Side-chain replacements in an antibody Fv against a DUF86 protein

The target is a DUF86 domain-containing protein from Campylobacterota.

Target sequence: MYDKEIVIDLLHHMIDATEKILHRNRDICSIDDYLQDDNSLMLLDSICMQLIAIGEAVKKIDKETDKKLFKNYTTIPWREVAGMRDILSHHYFDLNAEVVYEVTTEHILNLQTVLKEILNDYP

Starting Fv, numbered sequentially along its heavy (H:) and light (L:) chains: VH: EVQLQQPGPVLVKPGASVRMSCKASGYTFTDHDMNWVKQSHGKSLEWIGIIDPDDGIAKYNQKFKGKATLTVDTSSSTAYMELNSLTSEDSAVYYCTRTEQLFPFYSTIAYWGQGTSVTVSS VL: DVVLTQTPLSLPVNIGDQASISCKSTKSLPYGKFNNRLDWYLQKPGQSPQLLIYLASKRLSGVPDRFSGSGSGTDFTLKISRVEAEDLGVYYCFQNLDDFTFGSGTKLEIK

Computed backbone of the complex, before any changes:
């Protein structure tokens, strides 16, 4: 029971992070939109922070569940989500903008959908 | 330092089985999938299969289902492949390879063992 | 059931030449809007294959900038701007969209 509450809390935090990403990215139409001025660069950094937080939450849930929760939801490559911090910390600004743009436009909505599914299924 | 150590050449008889090892070091064994690749006579490369060392679940190329069996021993950080019912067509170099994440939602094979040469001789 | 066909099968060159290797896929290999699930490997004589290019165009860390990958959809190209002796060997393209398959190989050799 105690372990379930920690996992549920982390799932909610991950869903909240995906909502923040989708909202912050709402007016972004190209990679260059992240690079226009200081406000755009701050937006890019804030989205990176949310992606990193999602990856760290995956690691915490895996530790808490002995890696048994996410293995049942195979449409998401959870190991690759968990590696987000390493990917983002090793790239220059221009490469991080490409990474963030691709992830937010192609992958974040599906990740959010699966996280909501996990939360609904969690006993 | 990531290393994948594979045994040296083996000679086996037709119809026998062979089990080869891939001992991993320099990283957390359960954090990366392990693949096996066949190279016939220094040319064509064929992916055999992939195993997740965390749960021991393997996925195989259809061509190698029933021929190859992938397993892991996490206590020794070692992956294994067994080939059964050997024929001369199984004579090849067999590589273990580690998956590496290089981009979000993208992993590929990046680290290769030195290969084990298997010769099936009657 | 993706098939990767490389041309040429053999590419004789002199040191310092430009080299170009083609890889054609039977089906599109998208990762997303910009990138494709195609990689390039070099196998030098007597060695294991080594990764050079991932996502069609991204060089792995430590790979010289004379190597460049390009292409999208079903047509991909690896270029070497100035061939050096250490570049000789067999080049393979590789896809990881649906299962894993390697291309037929292109041997880069001295003329």
């Amino acid at each position: 029971m105690y372990d379930k509450e920690i996992v549920i809390d982390l799932l909610h935090h991950m869903i909240d992070a995906t909502e923040k990403i989708l909202h912050r990215n709402r007016d972004i139409c190209s990679i260059d939109d992240y690079l226009q001025d200081d406000n755009s660069l701050m937006l890019l950094d804030s989205i990176c922070m949310q992606l990193i937080a999602i990856g760290e939450a995956v690691k915490k849930i895996d530790k808490e569940t002995d890696k048994k929760l996410f293995k049942n939801y195979t449409t998401i490559p959870w190991r690759e989500v968990a590696g987000m911090r390493d990917i983002l910390s090793h790239h220059y600004f221009d490469l991080n903008a490409e990474v963030v743009y691709e992830v937010t436009t192609e992958h974040i909505l599906n990740l959010q959908t699966v996280l909501k599914e996990i939360l609904n299924d969690y006993p | 330092e990531v290393q994948l150590q594979q045994p040296g050449p083996v000679l086996v008889k037709p119809g026998a089985s062979v089990r080869m090892s891939c001992k991993a070091s320099g990283y957390t064994f359960t954090d990366h999938d392990m693949n096996w690749v066949k190279q016939s006579h220094g040319k064509s490369l064929e992916w055999i299969g992939i195993i997740d060392p965390d749960d021991g679940i393997a996925k195989y190329n259809q061509k190698f289902k029933g021929k190859a069996t992938l397993t892991v021993d996490t206590s020794s950080s070692t992956a294994y492949m067994e080939l059964n019912s050997l024929t001369s067509e199984d004579s090849a170099v067999y590589y273990c390879t580690r998956t590496e994440q290089l981009f979000p939602f993208y992993s590929t094979i990046a680290y290769w063992g030195q290969g084990t040469s298997v010769t099936v001789s009657s | 059931d993706v098939v990767l066909t490389q041309t040429p099968l053999s590419l004789p060159v002199n040191i310092g030449d430009q080299a170009s290797i083609s890889c054609k896929s039977t089906k599109s290999l998208p990762y997303g809007k910009f990138n494709n699930r195609l990689d390039w490997y070099l196998q030098k004589p007597g060695q294991s294959p080594q990764l050079l290019i991932y996502l069609a165009s991204k060089r792995l860390s430590g790979v010289p900038d004379r190597f460049s990958g390009s292409g999208s959809g079903t047509d991909f190209t690896l270029k070497i701007s100035r061939v050096e002796a250490e570049d000789l060997g067999v080049y393979y393209c590789f896809q990881n969209l649906d299962d894993f398959t390697f291309g037929s190989g292109t041997k880069l050799e001295i003329k």

All structures and binding effects described here are computed predictions, not measurements.

The first trial makes the replacement H:Y106P in CDR-H3, where the tyrosine's backbone hydrogen-bonds to E80 (residues without a prefix belong to the target). Predicted binding falls sharply relative to the parent sequence, meaning the best design so far. The variant cannot be placed reliably on the target. Proline removes the aromatic ring and constrains the backbone, either of which could disturb the loop.

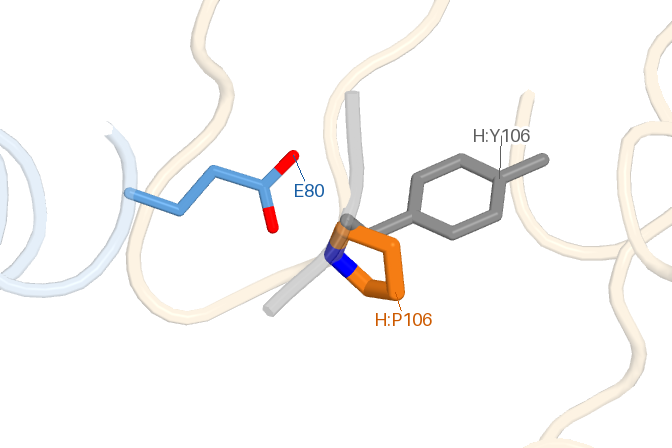
H:Y106P is overlaid on the parent's pose beside E80, with the old side chain gray, the new one orange and target residues blue. Dashes in these pictures mark polar contacts in a single prediction; the text follows the consensus of the predictions, so the two can differ.

H:F105K replaces a CDR-H3 ring that rests against P77, V81, V103 and H107. The sequence containing it is predicted to bind far more loosely and is discarded. No dependable binding mode emerges, probably because this largely nonpolar pocket cannot compensate for burying a charge.

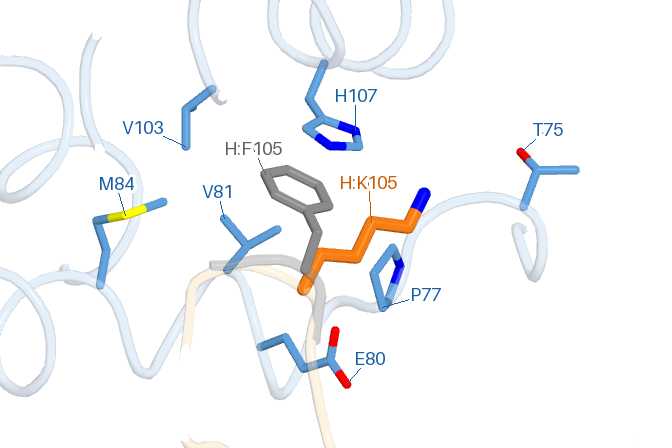
H:F105K is overlaid on the parent's pose among P77, V81, M84, V103 and H107.

In CDR-H2, H:D54W replaces an aspartate that lies against K67 and forms a salt bridge with it. The variant shows no real gain or loss in predicted binding, so the parent sequence stands. Tryptophan still touches K67, and a new salt bridge between H:D55 and K71 may offset the one removed.

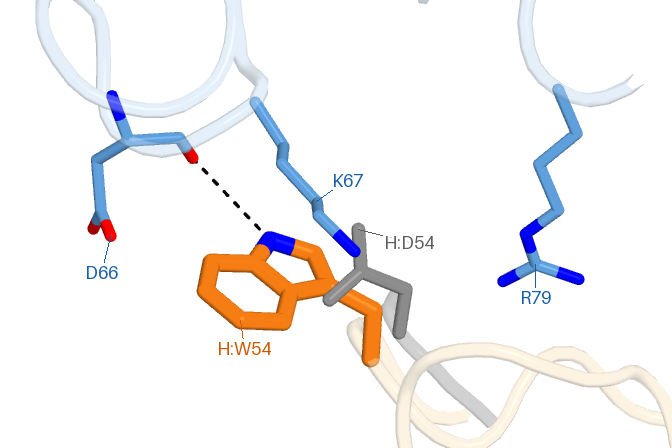
H:D54W is shown with D66, K67 and R79.

H:L102I alters a CDR-H3 residue that only grazes I87. Computed binding is essentially flat, and leucine stays. Isoleucine is just as peripheral, although neighboring H:F103 gains contact with E98. The side chain's branching seems to matter little so far from close contact.

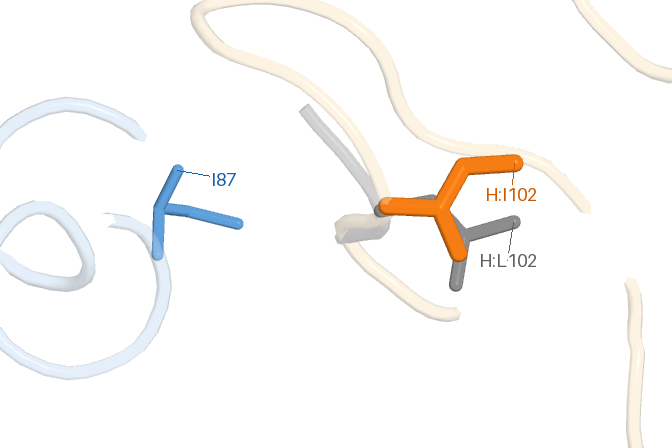
H:L102I is shown beside I87.

H:Y106N returns to the tyrosine whose backbone bonds to E80. This sequence is expected to bind more loosely and is set aside. Its placement on the target is uncertain. Since asparagine can make the same backbone bonds, the two replacements here suggest that the tyrosine side chain itself helps shape the loop.

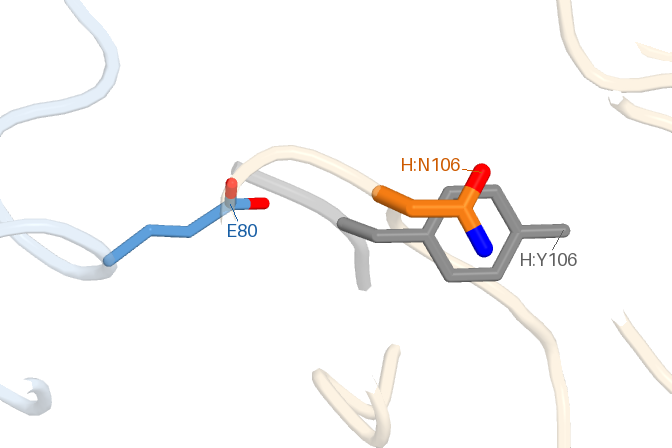
H:Y106N is shown beside E80.

In CDR-H1, H:D31N changes a residue that hydrogen-bonds to R79 through its backbone. The variant is predicted to bind about as well as the parent sequence and is not adopted. The bond persists, which is consistent with an interaction that does not need the side chain's charge.

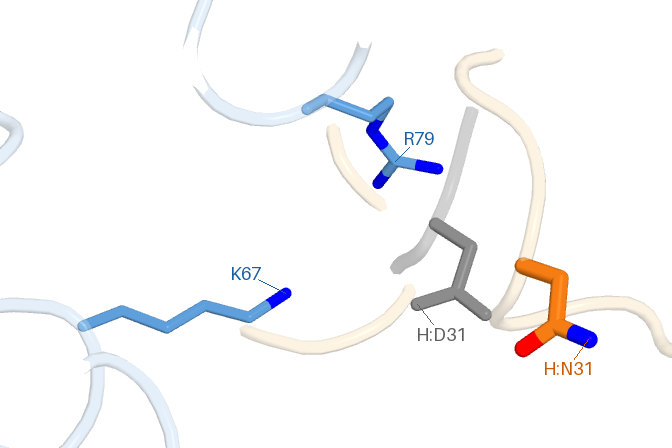
H:D31N is shown with K67 and R79.

H:F105W enlarges the ring that sits among P77, V81, V103 and H107. Predicted binding rises, and the variant becomes the parent sequence. Tryptophan keeps those contacts and also reaches M84 and L111. Fuller occupation of the pocket apparently outweighs the loss of the H:F103 contact with V99 and of the backbone bonds from H:T30 to R79 and H:Y106 to E80.

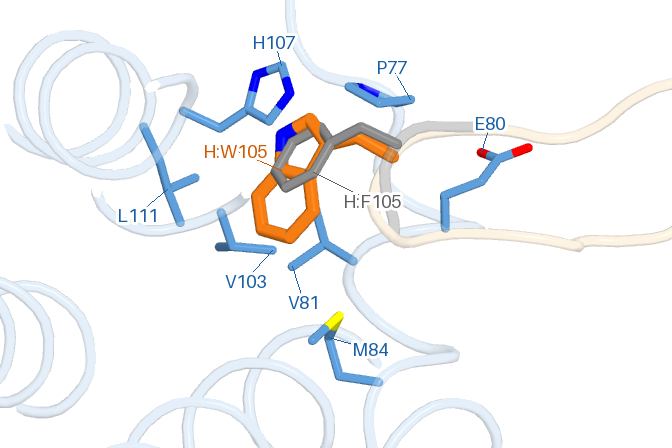
H:F105W is shown among P77, V81, M84, V103, H107 and L111.

H:I57E puts an acid at a CDR-H2 position with no consistent target contact. The sequence containing it is modelled to bind with much the same tightness, so isoleucine remains. Glutamate forms a salt bridge with K71, and H:F103 regains V99. The ion pair may do little more than repay the cost of displacing water from its charges.

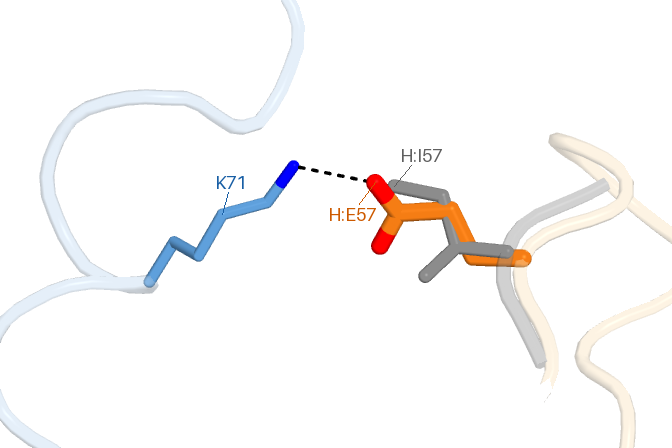
H:I57E is shown beside K71.

In CDR-H3, H:Q101D replaces a glutamine that hydrogen-bonds to the backbone of E80 and lies against E80 and I87. The variant is dropped, with much worse predicted binding. It finds no well-defined position on the target. Aspartate is shorter, lacks the amide's hydrogen-bond donor and brings negative charge near E80, all plausible penalties.

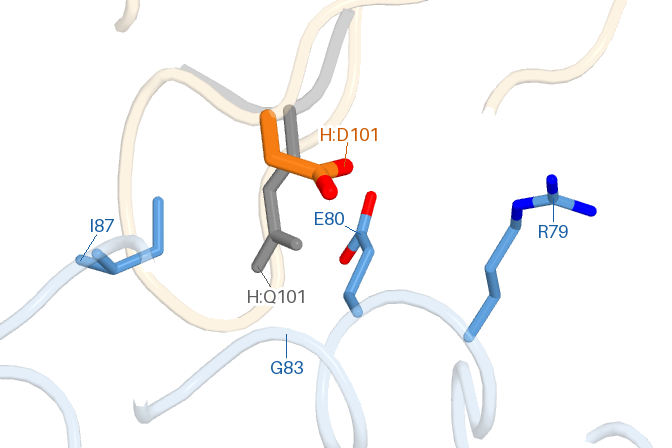
H:Q101D is shown with R79, E80, G83 and I87.

H:S107G removes a CDR-H3 side chain that touches E80 and hydrogen-bonds to it. Predicted binding goes down, and serine is retained. Glycine hardly reaches E80. In the light chain, L:Y31 rearranges its contacts and L:K33 loses a backbone bond to E106, but the missing hydroxyl is the simplest explanation.

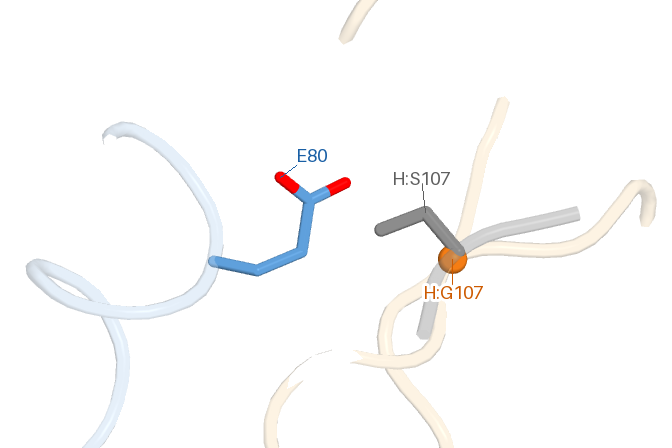
H:S107G is shown beside E80.

H:Q101V puts a branched, nonpolar residue in place of the glutamine that contacts E80 and I87. This sequence is computed to bind more loosely and is rejected. Valine touches E80 but loses both the hydrogen bond and I87. Elsewhere, H:T30, H:F103 and L:Y31 gain contacts, while H:D52 loses a salt bridge to K67. Both replacements of this glutamine point to a need for its length and neutral amide.

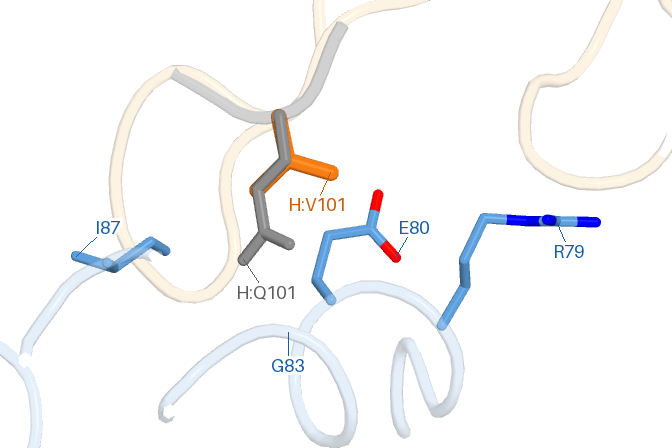
H:Q101V is shown with R79, E80, G83 and I87.

In CDR-L1, L:G32R adds a long, basic side chain where glycine only brushes E106. The variant brings no clear predicted gain or loss and is not carried forward. Arginine lies against E102 and E106 and forms a salt bridge with E102. These and other new contacts may be offset in CDR-H3, where H:P104 loses M84, H:W105 loses L111 and H:S107 sits less snugly against E80.

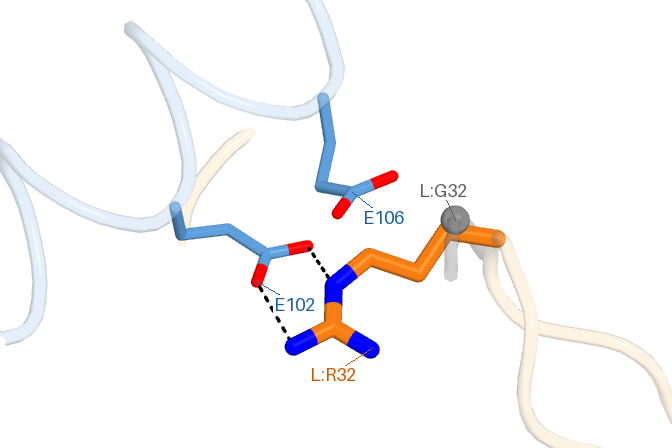
L:G32R is shown with E102 and E106.

L:F34W enlarges a CDR-L1 ring that leans on Y101. Modelled binding falls, so the parent sequence stands. Tryptophan finds no partner beyond Y101. H:D52 loses its salt bridge to K67, while H:T30, H:F103 and L:Y31 gain contacts. These mixed changes do not clearly explain the decline.

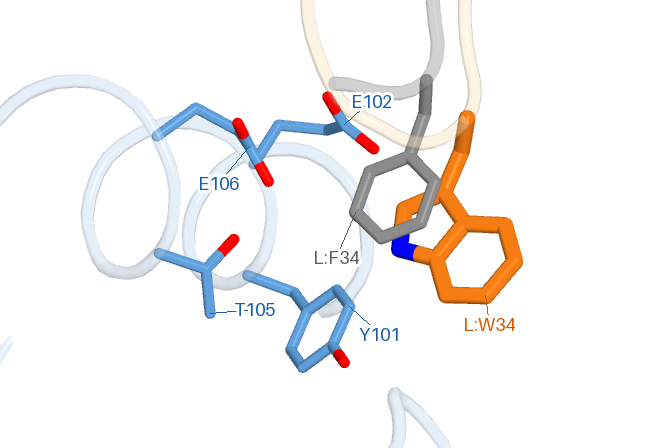
L:F34W is shown with Y101, E102, T105 and E106.

L:G32S places a small polar side chain at the glycine that skims E106. The sequence containing it is predicted to bind more tightly and becomes the parent sequence, retaining H:F105W. Serine hydrogen-bonds to E102 and rests against E106. H:T30 regains its bond to R79 and L:Y31 touches E102, although L:K33 loses its bond to E106. Serine may be small enough to engage this acidic patch without the disturbance to CDR-H3 seen with arginine.

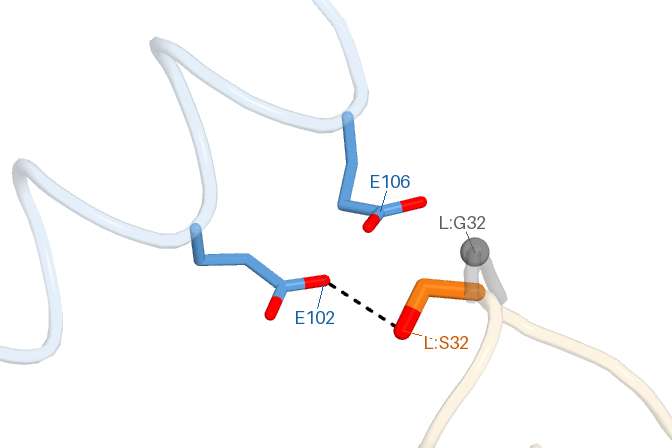
L:G32S is shown with E102 and E106.

H:P104G removes a CDR-H3 proline that contacts M84, I87, V99 and V103. The variant is a keeper, with far better predicted binding, and becomes the parent sequence. Glycine scarcely meets those residues, but adjacent H:W105 now also reaches E80 and I108. L:K33 recovers its backbone bond to E106, while L:Y31 loses a hydrogen bond to H107. A likely reading is that a smaller, more flexible neighbor lets the tryptophan settle further into its pocket.

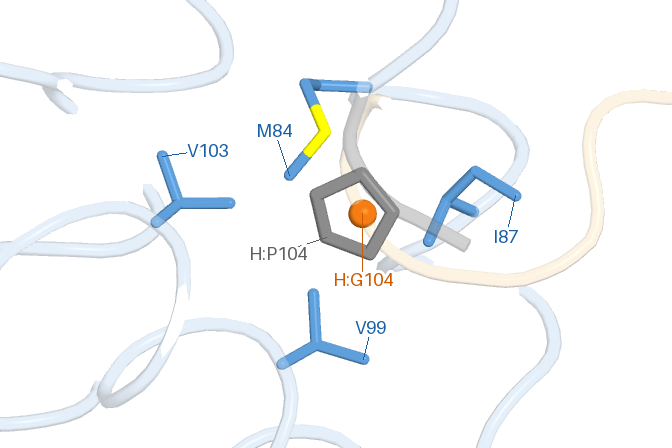
H:P104G is shown with M84, I87, V99 and V103.

H:D54S replaces the CDR-H2 aspartate that touches K67 and pairs with its charge. Predicted binding is about level, and aspartate stays. Serine keeps contact with K67 and hydrogen-bonds to it, while H:D55 loses its salt bridge to K71. As with tryptophan here, the result suggests that this charge is dispensable.

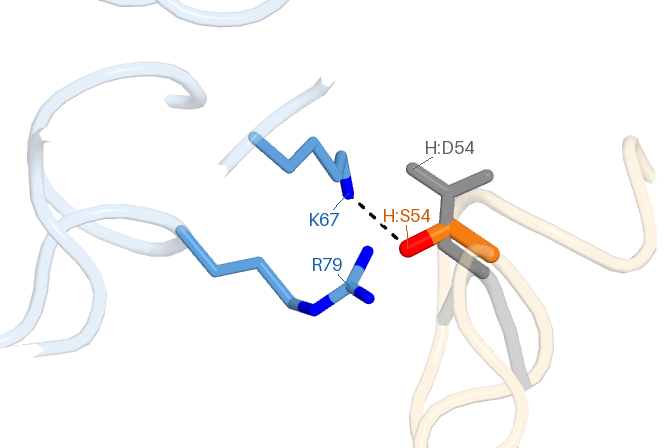
H:D54S is shown with K67 and R79.

The best design combines H:F105W, L:G32S and H:P104G. It is predicted to bind far better than the starting Fv, with a confidently modelled interface.

Final sequence: VH: EVQLQQPGPVLVKPGASVRMSCKASGYTFTDHDMNWVKQSHGKSLEWIGIIDPDDGIAKYNQKFKGKATLTVDTSSSTAYMELNSLTSEDSAVYYCTRTEQLFGWYSTIAYWGQGTSVTVSS VL: DVVLTQTPLSLPVNIGDQASISCKSTKSLPYSKFNNRLDWYLQKPGQSPQLLIYLASKRLSGVPDRFSGSGSGTDFTLKISRVEAEDLGVYYCFQNLDDFTFGSGTKLEIK

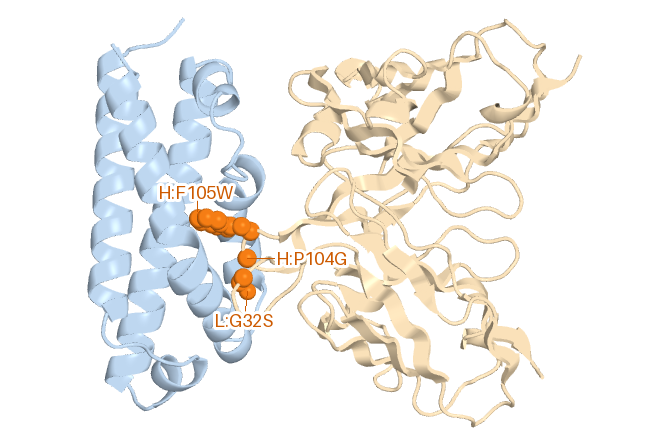
The final complex shows the target in pale blue and the binder in pale orange, with side chains that differ from the start as orange spheres.

For this target, the predictions favor an interface centered on CDR-H3. A large aromatic residue at H:105, preferably tryptophan, fills the pocket lined by P77, V81, M84, V103, H107, I108 and L111, and glycine is favored beside that tryptophan at H:104. Around E80, they favor neutral hydrogen-bonding side chains, glutamine at H:101 and serine at H:107, with tyrosine kept at H:106. A small hydroxyl side chain at L:32 suits E102 and E106.

Aspartates at H:33, H:52, H:54 and H:55 face the basic patch of K67, K71 and R79, and L:K58 pairs with E98. Of these, only H:54 is varied, and it tolerates change. Added salt bridges from H:57 or L:32 bring no predicted benefit. The predictions argue against charge in the nonpolar pocket, short acidic or nonpolar residues at H:101, proline or asparagine at H:106, glycine at H:107 and tryptophan at L:34.